The target is a sigma-70 family RNA polymerase sigma factor from Sanguibacteroides, possibly a single domain of it.

Target sequence: MLCKIEQEIENLPPQSRNVVKCIYLKGMRYKETAEELNISVATVKTLLVNSLKRMRENTSEIDLEVLLLFIQKSLDRCDRF

Starting minibinder: SKEKALIAILIITVILPLIKKGVSKKTIRRLVNKAKKIIRKLLNKKQAEAAVESLEDVVEEGLEEAESQ

The predicted pose of the binder on its target:
């Protein structure tokens, strides 16, 4: 599951991959990402949406309900309910 | 960590297509709020706010696109 997502990130076109890494791995906001990559904020948003869509399509066999249950279970042990 | 960031990405990728499938705004908003809580627990402050910003933005744009069709 996580290996699949990591693989899909590395399969992204270089600029799309950089956007995803900047935002999610480095914690960079849209404006910072745009400046870092020398592109517009609008381009950052477009690349991000297209990247997320592509990664979802390549992991579509992973059921939404299974994913949500996995995440809920992982965090519920630290939650009061 | 890299694993936690990957989980956050996966959460967002799962929510995004639901907007286009005609899932109600109420249901989408509930999922988004739950996802934001999970992301904030999962990631450090800097990473969480960047991920939350992206989630809010892609959901808002997706909802606007769905309504304009």
């Amino acid at each position: 599951m996580l290996c699949k997502i990591e693989q899909e990130i590395e399969n992204l076109p270089p600029q799309s991959r950089n956007v995803v890494k900047c935002i999610y791995l480095k914690g960079m906001r849209y404006k910072e990402t745009a400046e870092e990559l020398n592109i517009s904020v609008a381009t950052v948003k477009t690349l991000l949406v297209n990247s997320l869509k592509r990664m979802r399509e390549n992991t579509s066999e992973i059921d939404l309900e299974v994913l949500l249950l996995f995440i809920q279970k992982s965090l519920d042990r630290c939650d009061r309910f | 960590s890299k694993e936690k960031a990957l989980i956050a990405i996966l959460i967002i990728t799962v929510i995004l297509p639901l907007i286009k499938k005609g899932v109600s705004k109420k249901t989408i908003r509930r999922l988004v709020n739950k996802a934001k809580k999970i992301i904030r627990k999962l990631l450090n402050k800097k990473q969480a706010e960047a991920a939350v910003e992206s989630l809010e933005d892609v959901v808002e744009e997706g909802l606007e696109e769905a309504e304009s069709q």

All structures and effects described here are model predictions, and none was tested in an experiment.

The first design gave the binder alanine in place of Leu6, methionine in place of Ile9 and glutamine in place of Glu49. Leu6 had touched target Leu2, Ile5 and Glu6, Ile9 had met target Tyr24 and Met55, and Glu49 had grazed target Arg29. Compared with the start, this binder showed a predicted loss of affinity. Met9 reached further, to target Ile9 and Val20, and Gln49 settled against Arg29, but Ala6 kept only Ile5. Shortening that side chain may have outweighed the gains.

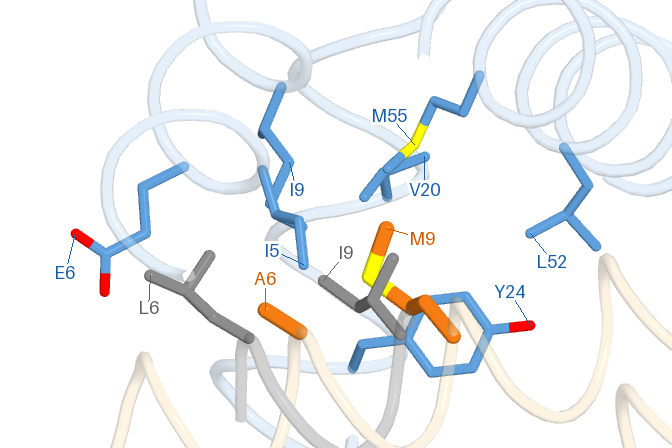
Methionine in place of Ile9 and alanine in place of Leu6 near target Ile5, Glu6, Tyr24 and Met55, with old side chains gray, new ones orange and target residues blue. In every panel, a dashed line is a polar contact in that particular model; a bond that most other predictions lack is treated as absent in the text.

Next came alanine in place of Leu31, which had no steady target contact. The model expected binding to hold. Ala31 also stayed clear of the target, probably explaining the indifference.

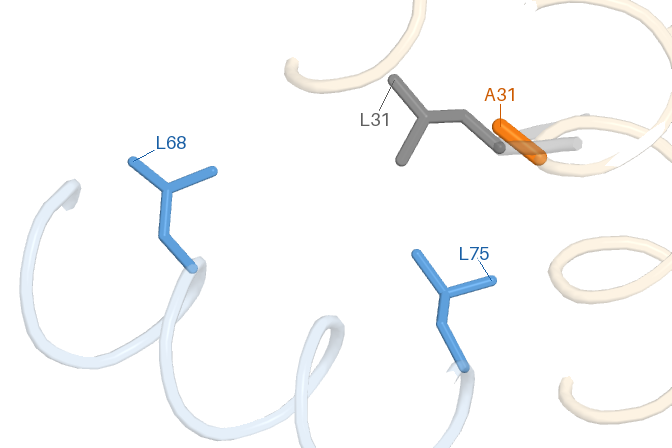
Alanine in place of Leu31, with target Leu68 and Leu75.

Lysine in place of Leu6 revisited the residue lying against target Leu2, Ile5 and Glu6. In silico, it looked like a wash. Lys6 kept those neighbors and formed a salt bridge with Glu6, while binder Lys2 lost its own, so one charge pair apparently replaced another.

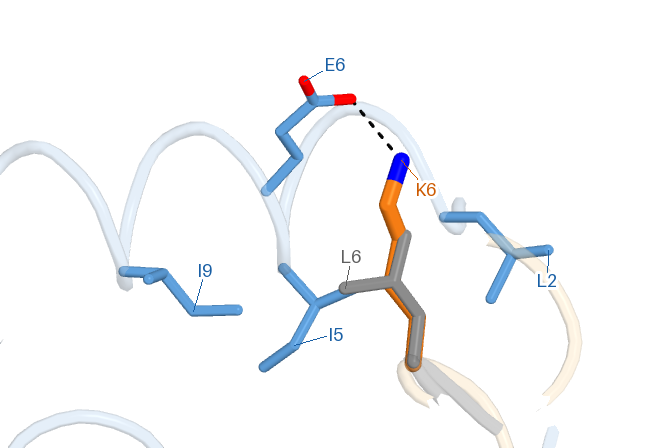
Lysine in place of Leu6, with target Leu2, Ile5 and Glu6.

Another design combined isoleucine in place of Thr13, glutamine in place of Pro17 and glutamate in place of Gly62. Thr13 and Pro17, in the binder's first helix, had touched target Arg56; Gly62, in its third, had no lasting partner. Predicted affinity rose, making this the best design so far. Ile13 added contact with target Met55, Gln17 hydrogen-bonded to the backbone of target Thr59 and Ser60, and Glu62 formed salt bridges with target Lys53 and Arg56. Each suited its surroundings, though none could be credited alone.

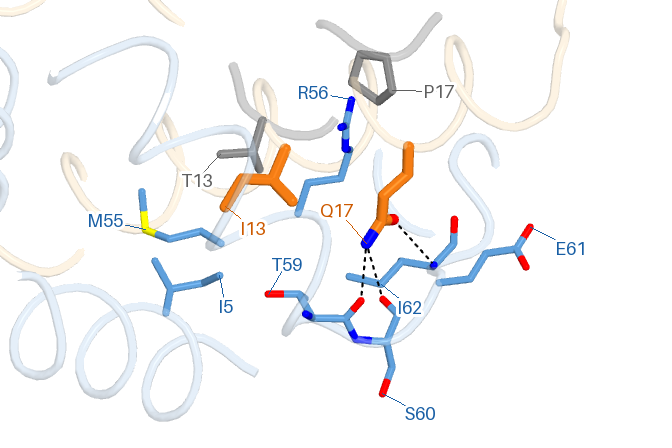
Isoleucine in place of Thr13 and glutamine in place of Pro17, with target Met55, Arg56, Thr59 and Ser60.

On that background, tyrosine in place of Lys2 changed the salt-bridge partner of target Glu6. The model expected binding to stay level. Tyr2 hydrogen-bonded to Glu6 and touched target Leu25, plausibly compensating for the lost charge pair.

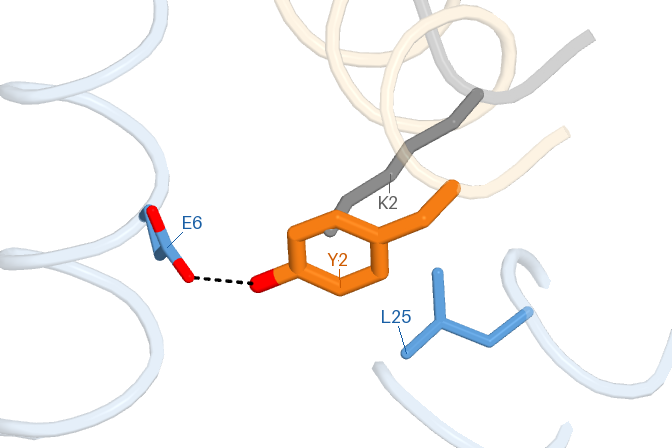
Tyrosine in place of Lys2, with target Glu6 and Leu25.

Isoleucine in place of Leu16 altered a residue resting on target Leu52 and Arg56. The computed result was a draw. Ile16 kept both contacts, suggesting that either aliphatic shape fitted.

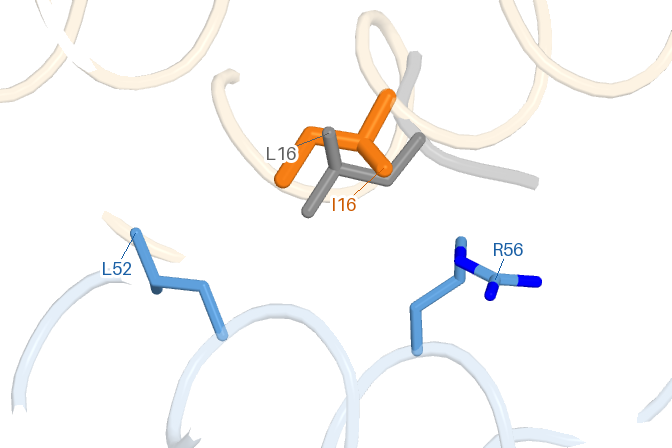
Isoleucine in place of Leu16, with target Leu52 and Arg56.

Aspartate in place of Glu49 shortened a side chain that only brushed target Arg29. Against the best design so far, predicted affinity was unchanged. Asp49 remained just as peripheral, so length probably mattered little.

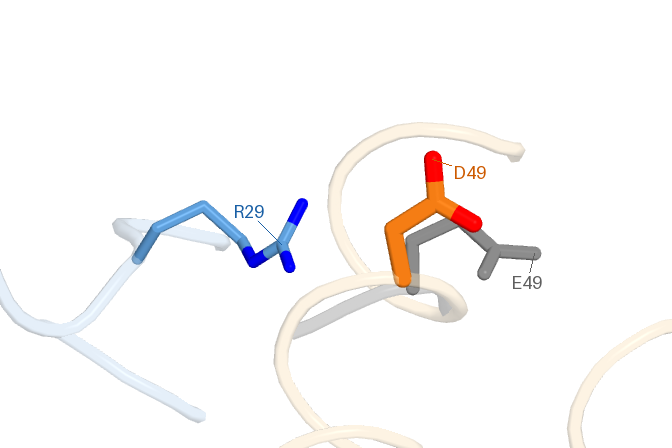
Aspartate in place of Glu49, with target Arg29.

The next design carried lysine in place of Ile13, phenylalanine in place of Leu42 and valine in place of Gln47. Ile13 had lain against target Met55 and Arg56, Leu42 had skimmed target Leu75, and Gln47 had hydrogen-bonded to the backbone of target Tyr24 and Leu25. The model expected binding to fall. Lys13 gained a salt bridge with target Glu8 and a bond to the Met55 backbone, but Phe42 had no steady contact and Val47 merely touched target Gly27. Losing glutamine's hydrogen bonds, or partly burying a lysine, may have been costly.

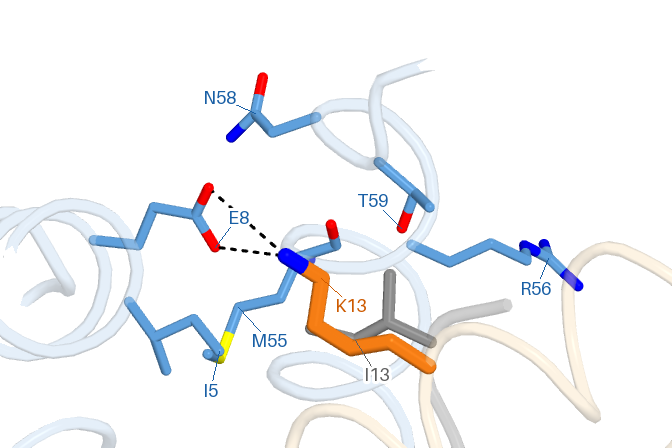
Lysine in place of Ile13, with target Glu8, Met55, Arg56 and Thr59.

Serine in place of Ala5 was tried with alanine in place of both Val23 and Leu31. Ala5 had touched target Leu25, Val23 had no stable partner, and Leu31 by now met target Leu64. In silico this looked like an upgrade, and it became the best design so far. Ser5 hydrogen-bonded to the backbone of target Tyr24, Ala23 remained uninvolved, and Ala31 scarcely reached Leu64. Elsewhere, binder Lys34 paired with target Glu65. The serine's hydroxyl was a plausible contributor, but it was never tested alone.

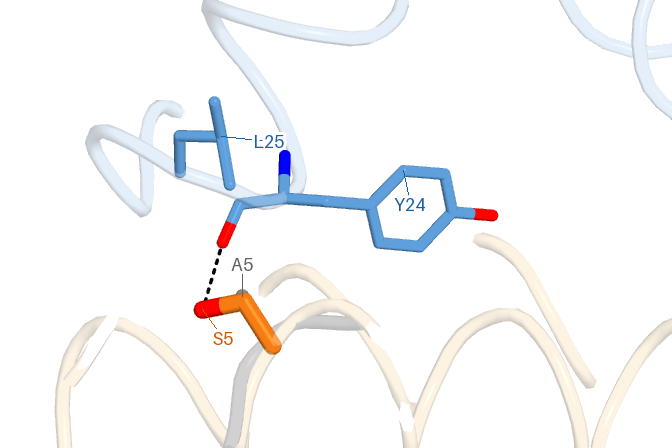
Serine in place of Ala5, with target Tyr24 and Leu25.

From this design, arginine in place of Lys2 again changed the partner of target Glu6. No change in affinity was predicted. Arg2 preserved the salt bridge, apparently doing the same job.

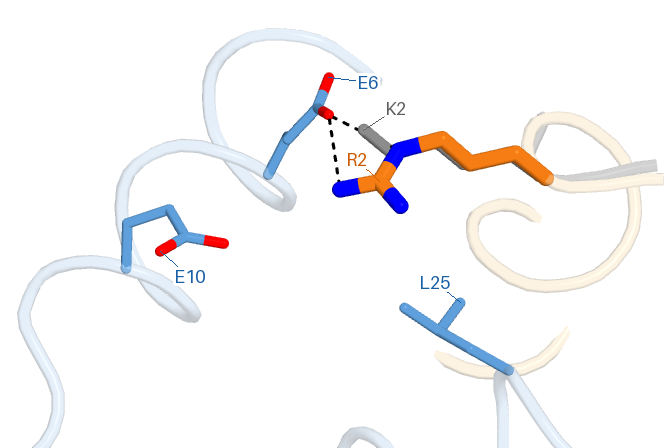
Arginine in place of Lys2, with target Glu6, Glu10 and Leu25.

Threonine in place of Glu62 replaced the acid paired with target Lys53 and Arg56. The model expected binding to hold. Thr62 hardly reached either, while binder Leu16 gained a backbone hydrogen bond to Arg56. The salt bridges therefore seemed dispensable.

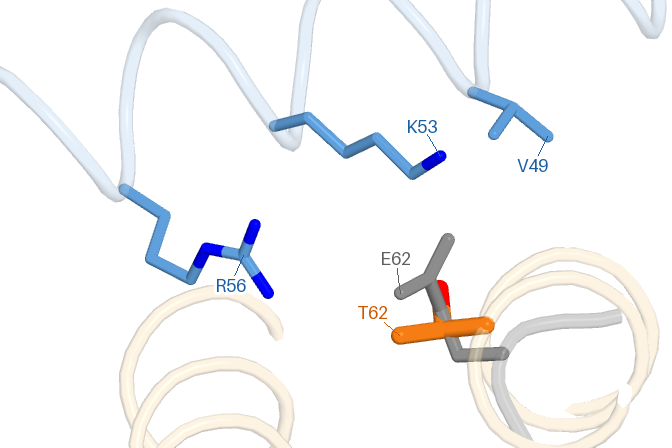
Threonine in place of Glu62, with target Lys53 and Arg56.

Alanine in place of Leu10 came with arginine in place of Lys46 and leucine in place of Ala51. Leu10 had nestled among target Met1, Ile5, Ile62 and Leu67, while Lys46 had touched target Gly27 and Ala51 target Tyr24. Computationally, this looked like a downgrade. Arg46 added a bond to the Gly27 backbone and Leu51 stayed on Tyr24, but Ala10 only grazed Ile5 and Leu67. Emptying that hydrophobic pocket was the likeliest cause.

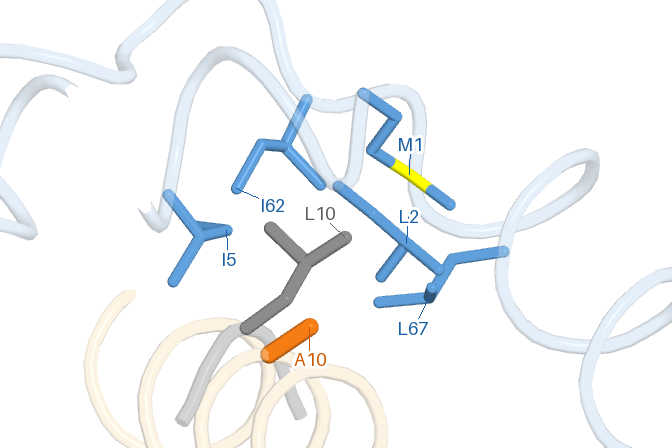
Alanine in place of Leu10, with target Met1, Ile5, Ile62 and Leu67.

Another design had serine in place of both Gln17 and Glu49, and proline in place of Glu61. Gln17 had touched target Arg56 and bonded to the backbone of target Thr59, Ser60 and Ile62; Glu49 had brushed target Arg29, and Glu61 had met target Val49. Predicted affinity dropped below that of the best design so far. Ser17 kept only Arg56, Ser49 stayed marginal, and Pro61 lost contact. The proline may have distorted the third helix, or the small serine may have left the target's loop poorly supported.

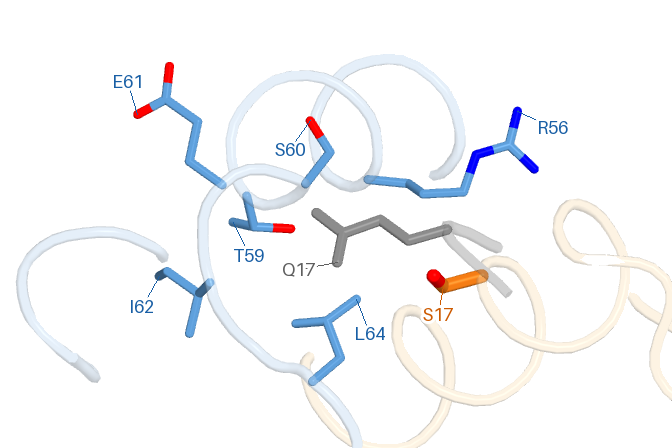
Serine in place of Gln17, with target Arg56, Thr59, Ser60 and Ile62.

Glutamine in place of Val14 changed a residue that had touched target Ile62, Leu64 and Leu67. The model expected binding to rise, and this became the best design so far. Gln14 gave up the leucines, lay against target Glu61 and Ile62, and hydrogen-bonded to the backbone of target Ser60 and Ile62. Binder Gln17 shifted to bonding with target Arg56 and Thr59. Loops often leave backbone groups unpaired, which an amide can satisfy and valine cannot, and that probably explained this single edit's benefit.

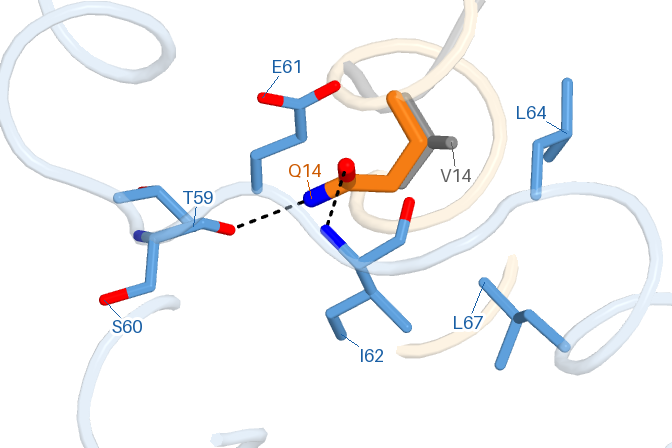
Glutamine in place of Val14, with target Ser60, Glu61, Ile62 and Leu67.

Built on that, the next design took glutamine in place of Glu53, glutamate in place of Asp57 and aspartate in place of Glu61. Glu53 had formed a salt bridge with target Arg29, both Glu53 and Asp57 had hydrogen-bonded to target Tyr30, and Glu61 had skimmed target Val49. In silico, it looked like a step down. Gln53 and Glu57 still touched Tyr30, but without those polar bonds. Their loss probably outweighed Glu57 reaching target Lys45 and Asp61 pairing with target Lys53.

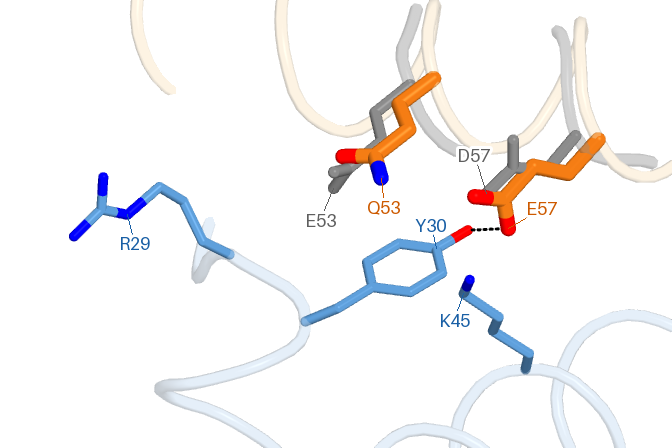
Glutamate in place of Asp57 and glutamine in place of Glu53, with target Arg29, Tyr30 and Lys45.

Proline in place of Gln17 restored the starting residue where glutamine had bonded to the backbone of target Arg56 and Thr59. Predicted affinity matched the best design so far. Pro17 touched target Arg56 and Glu61 without hydrogen bonds, perhaps affordable now that binder Gln14 held the loop.

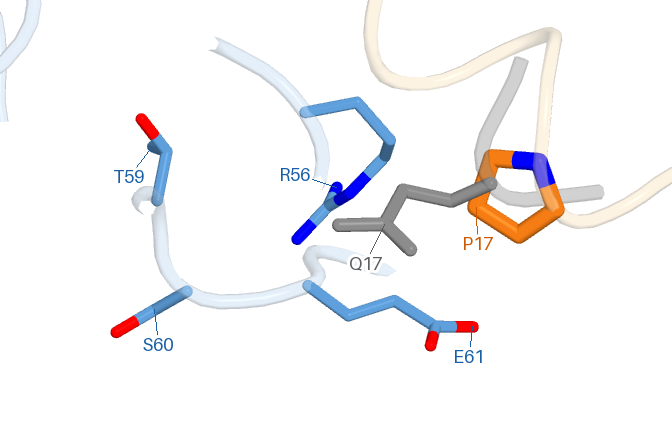
Proline in place of Gln17, with target Arg56, Thr59 and Glu61.

Leucine in place of Ile11 was combined with tyrosine in place of Leu16 and arginine in place of Lys20. Ile11 had met target Leu68 and Ile71, Leu16 target Leu52 and Arg56, and Lys20 had sat near Arg56 while pairing with target Glu57. The model expected binding to fall sharply. Leu11 made only glancing contacts, Tyr16 extended to target Lys53, and Arg20 lost the salt bridge while staying beside the like-charged Arg56. Looser packing, a bulky ring and unrelieved repulsion could all have contributed.

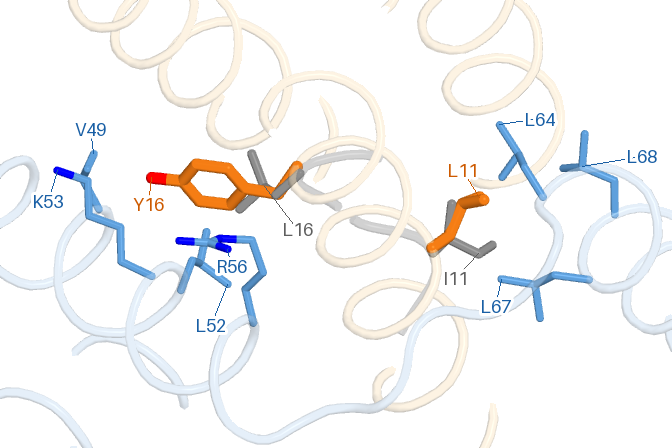
Leucine in place of Ile11 and tyrosine in place of Leu16, with target Leu52, Lys53, Arg56 and Leu68.

Aspartate in place of both Leu16 and Glu49 came with phenylalanine in place of Leu18. Leu16 had covered target Leu52 and Arg56, Leu18 had touched target Leu64, and Glu49 had grazed target Arg29. The computed verdict was a downgrade. Phe18 stayed on Leu64 and Asp49 met Arg29, while Asp16 formed a salt bridge with Arg56 but abandoned Leu52. Since Asp49 alone had been neutral earlier, lost hydrophobic cover at position 16 was a reasonable suspect.

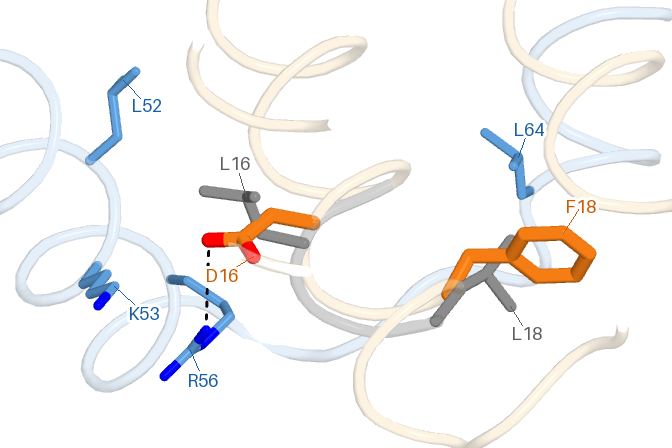
Aspartate in place of Leu16 and phenylalanine in place of Leu18, with target Leu52, Arg56 and Leu64.

The best design overall carried the edits Ser5, Ile13, Gln14, Gln17, Ala23, Ala31 and Glu62. It was predicted to bind far better than the start, with a confidently modelled interface.

Final minibinder: SKEKSLIAILIIIQILQLIKKGASKKTIRRAVNKAKKIIRKLLNKKQAEAAVESLEDVVEEELEEAESQ

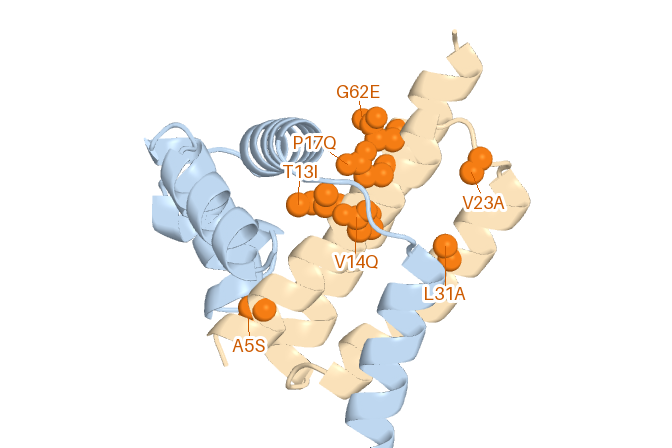
The final complex, with the target pale blue, the binder pale orange and side chains that differ from the start as orange spheres.

The predictions favored a binder whose first helix laid aliphatic side chains along the target: Leu10 among target Met1, Ile5, Ile62 and Leu67, Ile11 against target Leu68 and Ile71, Ile13 against target Met55, and leucine or isoleucine at 16 over target Leu52. Binder position 6 took a long side chain, either leucine or lysine.

Around that core, they favored polar groups that met the target's backbone. The clearest case was binder Gln14 at the loop of target Ser60 to Ile62; binder Ser5 and Gln47 near target Tyr24 and Leu25 had less direct support. Binder Glu53 and Asp57 seemed worth keeping against target Arg29 and Tyr30, whereas binder positions 2, 17, 49 and 62 tolerated some substitution.

The changes to avoid, all inferred from combined edits, were shrinking binder Leu6 or Leu10 to alanine, putting charge at 13 or 16, placing an aromatic ring at 16 and introducing proline at 61. An extra salt bridge was not, by itself, enough to raise predicted affinity.